# Nanobody substitutions against a uracil-DNA glycosylase-like protein

The target is a uracil-DNA glycosylase-like domain-containing protein from Actinomycetota.

Target sequence: MDRERFVRRLASVEIGTTFNFYRDGDGADVRRRRLRAYLEERAGAELLLVGEAAGYRGARVSGIPFTSERQLTGSGPAEATATIVQGTLGELGLEAVCWNVVPTHPGTASSNRRPTRAEVAAGRPFLVEIASGRRIVAVGRLAAEATGAAYLRHPSHGGAAEFRAGLLRFAAGGRL

Starting nanobody, numbered sequentially along the chain: EVQLVESGGGLVQAGGSLRLSCVASGIILSKRYLAWYRQPPGNERDWVATIIADRIRYADSVKGRFTVSRDNAKNTLYLQMNSLEPEDTATYYCWDQANNIWGQGTLVTVSS

Here is the predicted structure of the unmutated complex.
Amino acid sequence: MDRERFVRRLASVEIGTTFNFYRDGDGADVRRRRLRAYLEERAGAELLLVGEAAGYRGARVSGIPFTSERQLTGSGPAEATATIVQGTLGELGLEAVCWNVVPTHPGTASSNRRPTRAEVAAGRPFLVEIASGRRIVAVGRLAAEATGAAYLRHPSHGGAAEFRAGLLRFAAGGRL
Amino acid sequence: EVQLVESGGGLVQAGGSLRLSCVASGIILSKRYLAWYRQPPGNERDWVATIIADRIRYADSVKGRFTVSRDNAKNTLYLQMNSLEPEDTATYYCWDQANNIWGQGTLVTVSS
Repeated sequence: MDRERFVRRLASVEIGTTFNFYRDGDGADVRRRRLRAYLEERAGAELLLVGEAAGYRGARVSGIPFTSERQLTGSGPAEATATIVQGTLGELGLEAVCWNVVPTHPGTASSNRRPTRAEVAAGRPFLVEIASGRRIVAVGRLAAEATGAAYLRHPSHGGAAEFRAGLLRFAAGGRL
Repeated sequence: EVQLVESGGGLVQAGGSLRLSCVASGIILSKRYLAWYRQPPGNERDWVATIIADRIRYADSVKGRFTVSRDNAKNTLYLQMNSLEPEDTATYYCWDQANNIWGQGTLVTVSS
């Protein structure tokens, strides 16, 4: 993968009415640099965790899927899902790249909305490229429907224990 | 009670070598996703290397010059740094992903 080209294409895309935090807003250049570095760091990862979309307390600010600004810098917004996902991967010793079906943010600076089918479709070329050579696990139902990949319970709304158990079974070579 | 303590930093001439240590308590290193990062003055932290069980990966900028190893009996992660360049000047941190815990860092200064 040409990481520089991938990030440039991502920063220039329009996906419905979603906010492209790789192009717009304070810190867009930092988020692009972070994403390039993240993709280098995880280039050898054989596992891809795919969620629905960026969250307003997570990747919208941090630029990294399933990762909060608080996790990267010690300050700024925290996101419970990001904490659980990264903590669980670390506990299980799993190397993964994380992504979203919609790589931009559907919502406002203070809220999330469900992405539209058109937005999911517009995000697919980026997902296909990042998924190349990787085993895909879909976090949540929208991601599972969009990818056809093995379903993993989203850790929100009391799902953390089921998320962990499912990820452990998947890592052991089992079916979800 | 999880702690990571880095040591071994210092001033070194370009082309020289240093070995950094990261001593852990409260966790067992052999089963963890662990990494070395570095923070150049005035910049964000950069990834250096990752160790997961027996698998080690390096950033392109350090590959061939840096080597990670682990001593399970001492619960210690090492970073051997050879052929050091001024661009390697940074504070070096070890990181435990599961707890999102960083050590205090150890400063490496490479002079020309």

All structures, and all calls on whether binding rises, falls or holds, are computed rather than measured.

## K31->F and A98->L

The K31->F, A98->L mutant is predicted to bind far less avidly than the baseline, which here is the starting design. In the binder, K31 of CDR1 only grazes target G93, while A98 of CDR3 rests against G90 and E91 of a target helix. The variant has no reliable docked position. Leucine may be too large for that close approach, but either substitution could be responsible.

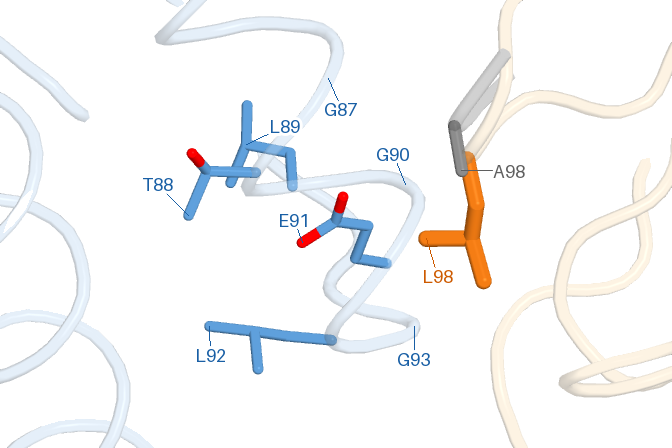
A98->L laid onto the baseline pose near target G87 to G93, with the old side chain gray, the new one orange and target residues blue. The close-ups each come from a single predicted structure, whose polar contacts are dashed; the description keeps to bonds found in a majority of the models.

## W95->Y

The computed verdict on W95->Y is greatly reduced binding. Binder W95, in CDR3, has no lasting contact with the target, yet with tyrosine the complex cannot be modelled with confidence. The contacts do not explain this, though the larger ring may support the binder's own structure.

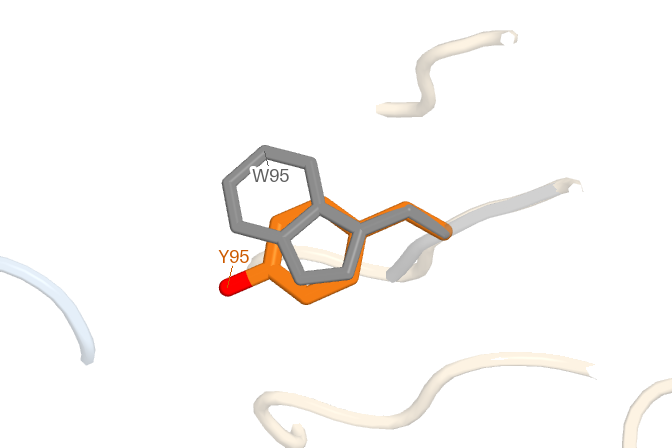
W95->Y laid onto the baseline pose, with no target residue close enough to draw.

## A98->K

Introducing A98->K into CDR3 lowers the predicted affinity. Lysine still lies against target G90 and E91, but forms no salt bridge with the glutamate. Elsewhere, binder R57 stops packing against target E95. The longer side chain may nudge the binder out of place while gaining nothing from its charge.

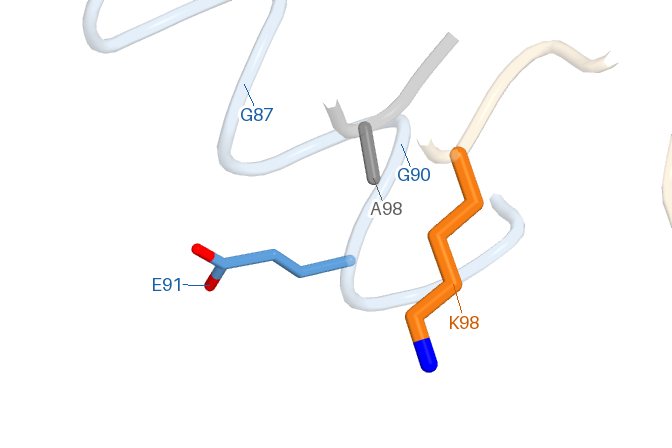
A98->K with target G87, G90 and E91.

## A98->F

The A98->F mutant is expected to bind much more weakly than the baseline. The fit of alanine against target G90 and E91 gives way to an uncertain pose. Glycine lets a partner come right up to the helix backbone, which probably suits a methyl group, leaves a flexible lysine only an awkward fit and excludes a rigid ring.

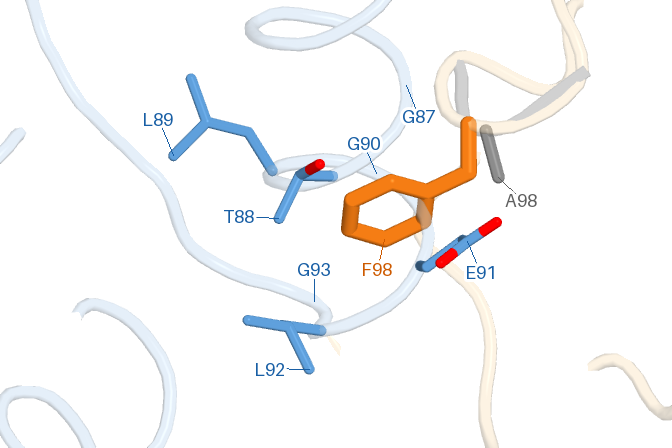
A98->F laid onto the baseline pose, with target G87 to G93.

## R32->K and Y33->W

For R32->K with Y33->W, both in CDR1, the predicted verdict is reduced binding. Binder R32 only brushes target G90, whereas lysine hydrogen-bonds to the backbone of E91 and lies along E91, L92 and G93. Binder Y33 hydrogen-bonds to target R42 and packs against L94 and E95. Tryptophan gives up that bond and leans on R42, L89 and G90.

Further away, binder E44 gains contact with target V30, and binder W102 with Q71 and L72. Binder Q97 loses its packing against target G90, and A98 its contact with E91. The new contacts apparently fail to make up for those displaced, although the two substitutions cannot be judged separately.

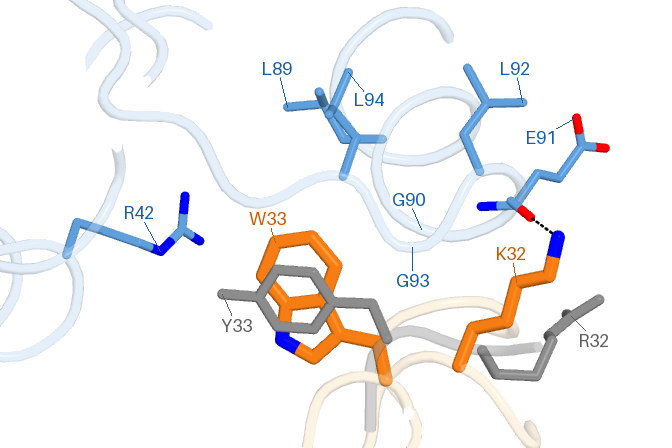
R32->K and Y33->W with target R42 and L89 to L94.

## I56->T

Introducing I56->T into CDR2 raises the predicted affinity. Neither isoleucine nor threonine holds a steady contact with the target, so the effect seems indirect. Binder Y33 gains a hydrogen bond to target E41 and packs against R42, and binder Q97 gains a hydrogen bond to R42. Binder R57 loses its bond to the E41 backbone.

Threonine keeps the branched shape of isoleucine but is smaller and polar, and may let the loop settle differently. This variant becomes the baseline.

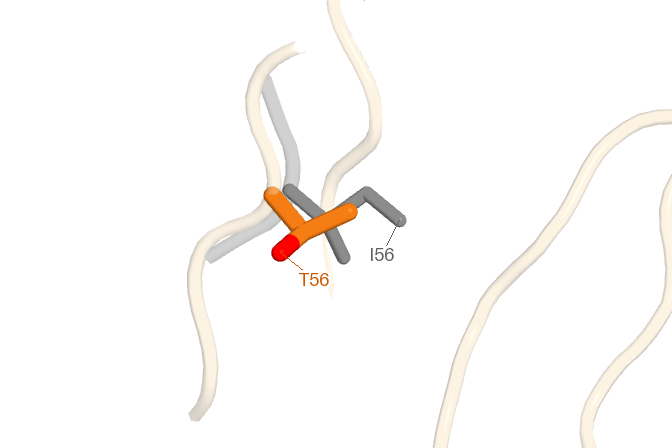
I56->T, with no target residue close enough to draw.

## A98->V and N100->L

The A98->V, N100->L mutant should, by prediction, bind far less avidly than the baseline. Both positions are in CDR3. Before the change, A98 meets target G90 and E91, and N100 lies against target Q71 and hydrogen-bonds to its backbone. Afterwards no dependable pose emerges. Valine adds branching at a tight spot and the leucine side chain cannot hydrogen-bond, so either may contribute.

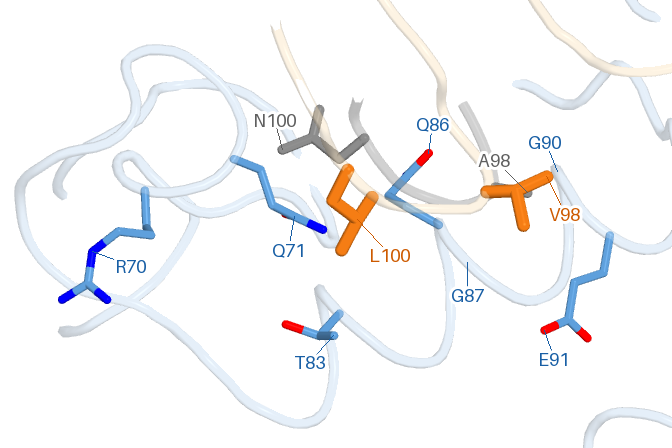
A98->V and N100->L with target R70, Q71, Q86, G87, G90 and E91.

## Y33->V and A98->N

The modelled verdict on Y33->V with A98->N is sharply reduced binding. In the baseline, binder Y33 hydrogen-bonds to target E41 and R42 and packs against R42 and E95, while A98 sits against G90 and E91. The variant's placement is unresolved. Valine lacks the reach and hydroxyl of tyrosine, and asparagine is larger and more polar than alanine, but their effects are not separated.

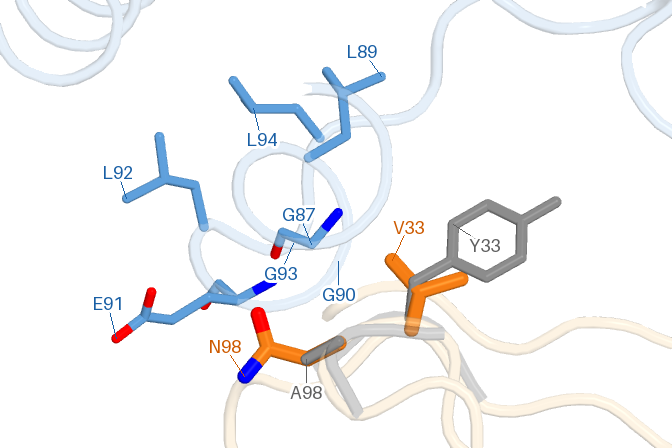
Y33->V and A98->N laid onto the baseline pose, with target G87 and L89 to L94.

## N100->F

Introducing N100->F greatly lowers the predicted affinity. The binder's asparagine touches target Q71 and hydrogen-bonds to its backbone, whereas the phenylalanine variant finds no convincing position. This site probably needs a compact polar side chain, which would also fit the result for the variant containing leucine here.

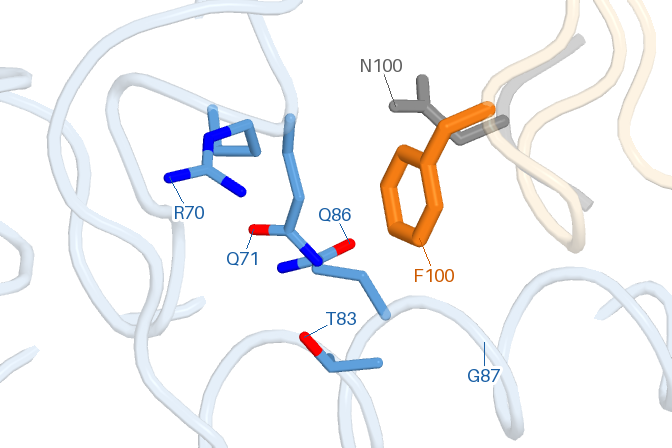
N100->F with target R70, Q71, T83, Q86 and G87.

## D54->T

The D54->T mutant is expected to bind about as well as the baseline. Neither side chain at this CDR2 position engages the target steadily, so the negative charge appears dispensable. The substitution is not kept at this point.

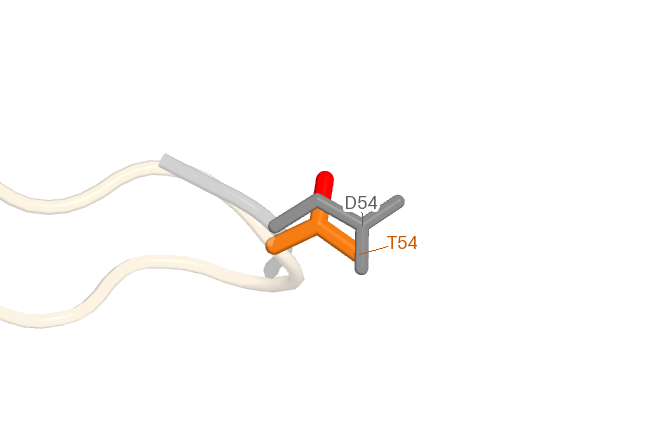
D54->T, with no target residue near enough to appear.

## I52->F

The predicted verdict on I52->F is much weaker binding. Binder I52, in CDR2, presses against G93 in a target loop and E95 in the strand that follows. With phenylalanine the docking becomes uncertain, plausibly because a large ring crowds this stretch of the target.

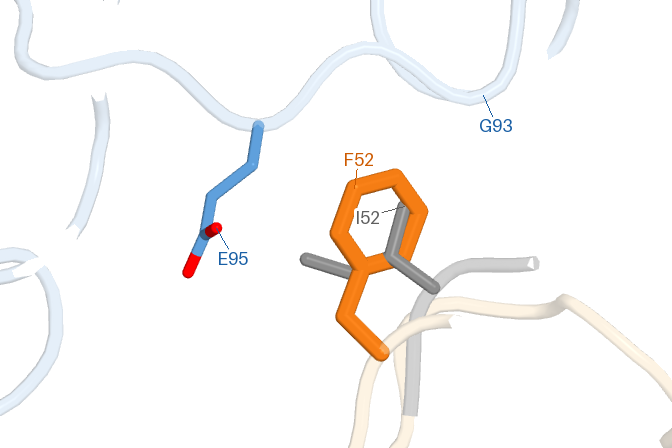
I52->F with target G93 and E95.

## R55->Y

Introducing R55->Y into CDR2 causes a large drop in predicted affinity. Binder R55 makes only glancing contact with target E95 in this baseline, and the tyrosine variant has no trustworthy pose. So light a contact hardly explains the drop. In the starting design, however, R55 forms a salt bridge with E95 and a hydrogen bond to the backbone of target G44, so its charge and reach may still matter.

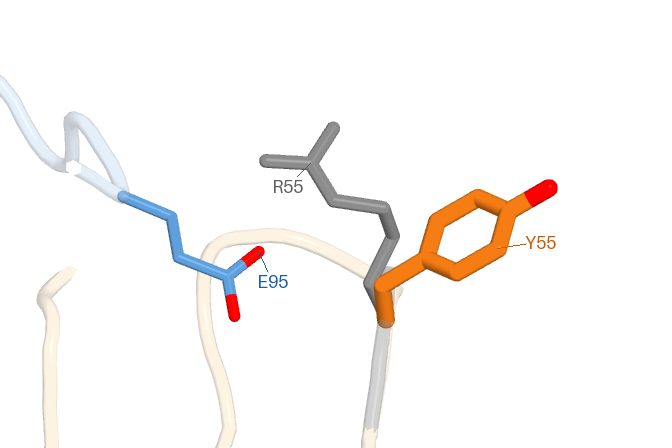
R55->Y laid onto the baseline pose, with target E95.

## R32->K and A98->N

The R32->K, A98->N mutant is predicted to bind far more weakly than the baseline. Binder R32 skims target G90 and G93, and A98 fits against G90 and E91, but the variant cannot be placed reliably. R32->K retains a pose when paired with Y33->W, so suspicion falls on the larger residue at 98, though A98->N is not tested alone.

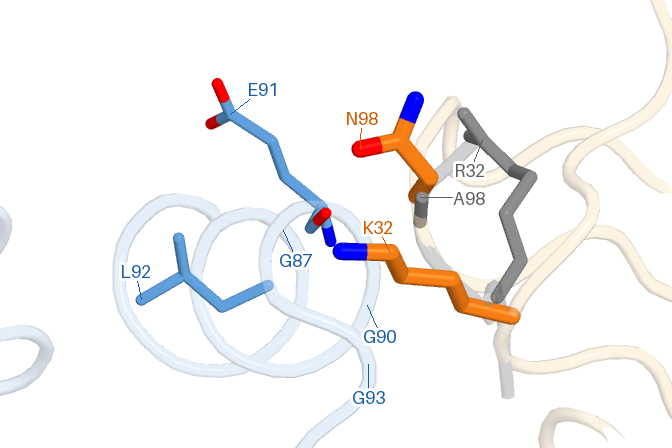
R32->K and A98->N with target G87 and G90 to G93.

## Y33->F

The computed verdict on Y33->F is reduced binding. Removing the hydroxyl from this binder residue removes its hydrogen bonds to target E41 and R42. The ring stays against R42 but now touches G90 in place of E95. An aromatic ring seems enough to hold a pose, as with tryptophan, while the hydroxyl probably adds a polar anchor.

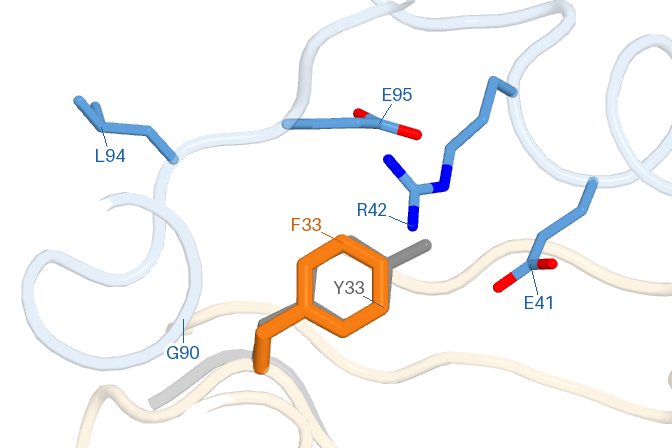
Y33->F with target E41, R42, G90, L94 and E95.

## R57->K

Introducing R57->K into CDR2 lowers the predicted affinity by a wide margin. Lysine preserves the salt bridge with target E95, but other contacts shift. Binder Y37 loses its hydrogen bond to target E41, binder T50 gains one, and binder N100 lets go of the Q71 backbone. Charge alone appears insufficient, and the longer reach and broad guanidinium group of arginine may help set the binder's orientation.

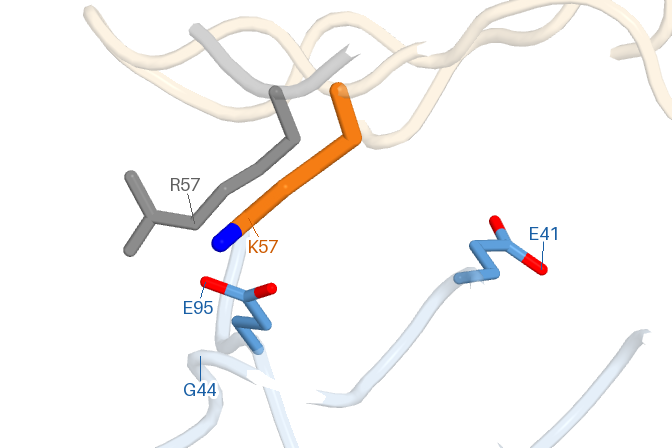
R57->K with target E41, G44 and E95.

## I52->S

The I52->S mutant is expected to bind far more avidly than the baseline. Where isoleucine presses on target G93 and E95, serine makes only light contact. Binder Y33 now also lies against target G90, G93 and L94, although it loses its hydrogen bond to E41. In the binder's framework, W47 and D60 both lose contact with target E40.

A smaller residue at 52 seems to let the target's helix end and loop nestle against Y33, consistent with the opposite result for phenylalanine. The shift may also ease repulsion between D60 and E40, which are close in the starting design. This variant becomes the baseline.

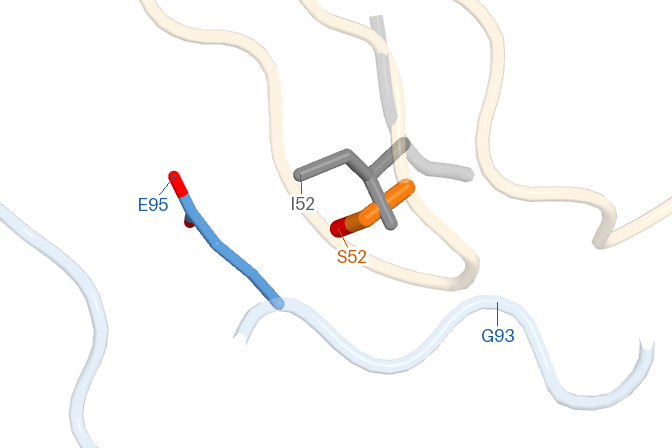
I52->S with target G93 and E95.

## K31->N

The predicted verdict on K31->N is weaker binding. Binder K31 only brushes target E91, L92 and G93. With asparagine, the residue forms a backbone-to-backbone hydrogen bond with G93, but binder R57 stops packing against target E95. The new bond is apparently no compensation, and losing a positive charge near E91 may also count.

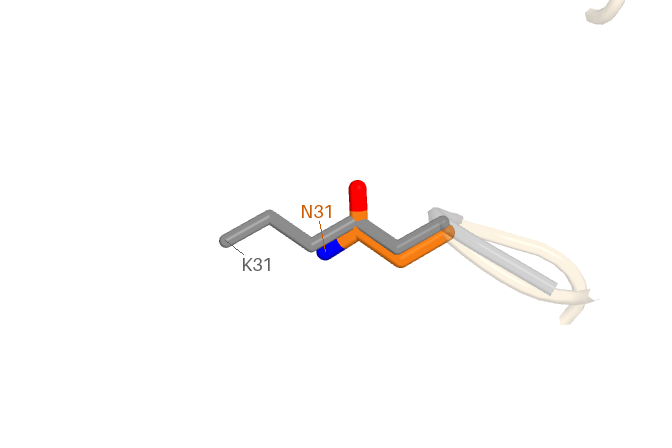
K31->N, with no target residue close enough to draw.

## D54->T and N99->K

Introducing D54->T in CDR2 together with N99->K in CDR3 increases the predicted affinity. Neither position contacts the target steadily before or after, but neighbouring binder A98 gains contact with target G87. Both substitutions make the binder more positive, which may suit a site containing target E41, E91 and E95.

D54->T alone has little effect on an earlier baseline, which hints at a role for N99->K without isolating it. Both are carried forward.

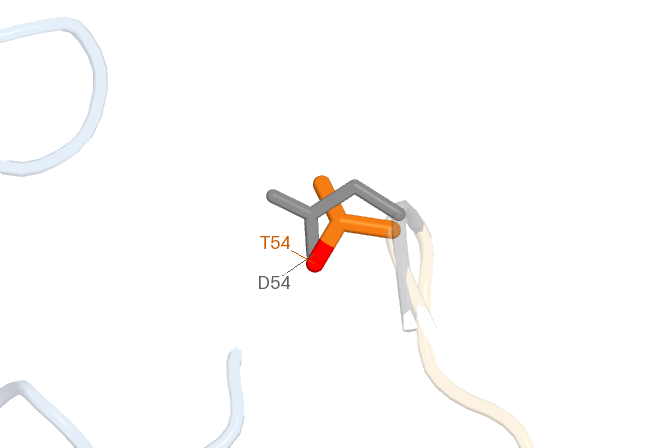
D54->T, with no target residue within drawing range.

## The resulting design

The best design carries I52->S, D54->T, I56->T and N99->K. It is predicted to bind far more strongly than the starting nanobody, and its interface is modelled with confidence.

Final sequence: EVQLVESGGGLVQAGGSLRLSCVASGIILSKRYLAWYRQPPGNERDWVATISATRTRYADSVKGRFTVSRDNAKNTLYLQMNSLEPEDTATYYCWDQAKNIWGQGTLVTVSS

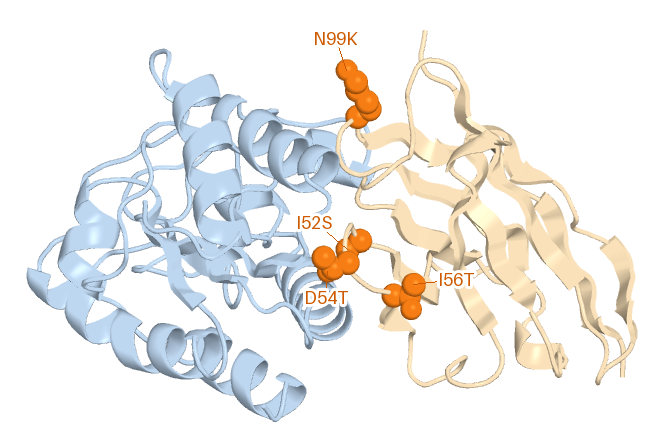
The final complex, with the target pale blue, the binder pale orange and the side chains that differ from the start as orange spheres.

## What the predictions favor

At the centre of the interface, the predictions favor tyrosine at binder position 33, hydrogen-bonding to target R42 and lying across G90 and G93 to E95. Beside it they favor a small residue at 52. In the final model, S52 touches target E95 and binder A53 forms a backbone hydrogen bond with G93.

They favor arginine at binder 55 and 57, where both form salt bridges with target E95 and reach the backbone at G44 and E41 respectively. In CDR3 they favor alanine at 98, against the helix face of G87, G90 and E91, and asparagine at 100, bonded to the Q71 backbone. Binder Q97 links target R42 and Q86, framework Y37 and W47 meet target E41, and framework E44 pairs with target R33, though none of these binder residues is varied.

The predictions disfavor added bulk at 52 or 98, a hydrophobic ring at 100, loss of the hydroxyl at 33, and even the conservative-looking R57->K and W95->Y. The gains come from trimming position 52 and from changes just outside the contact surface, with threonine at 56 and the pairing of T54 with K99.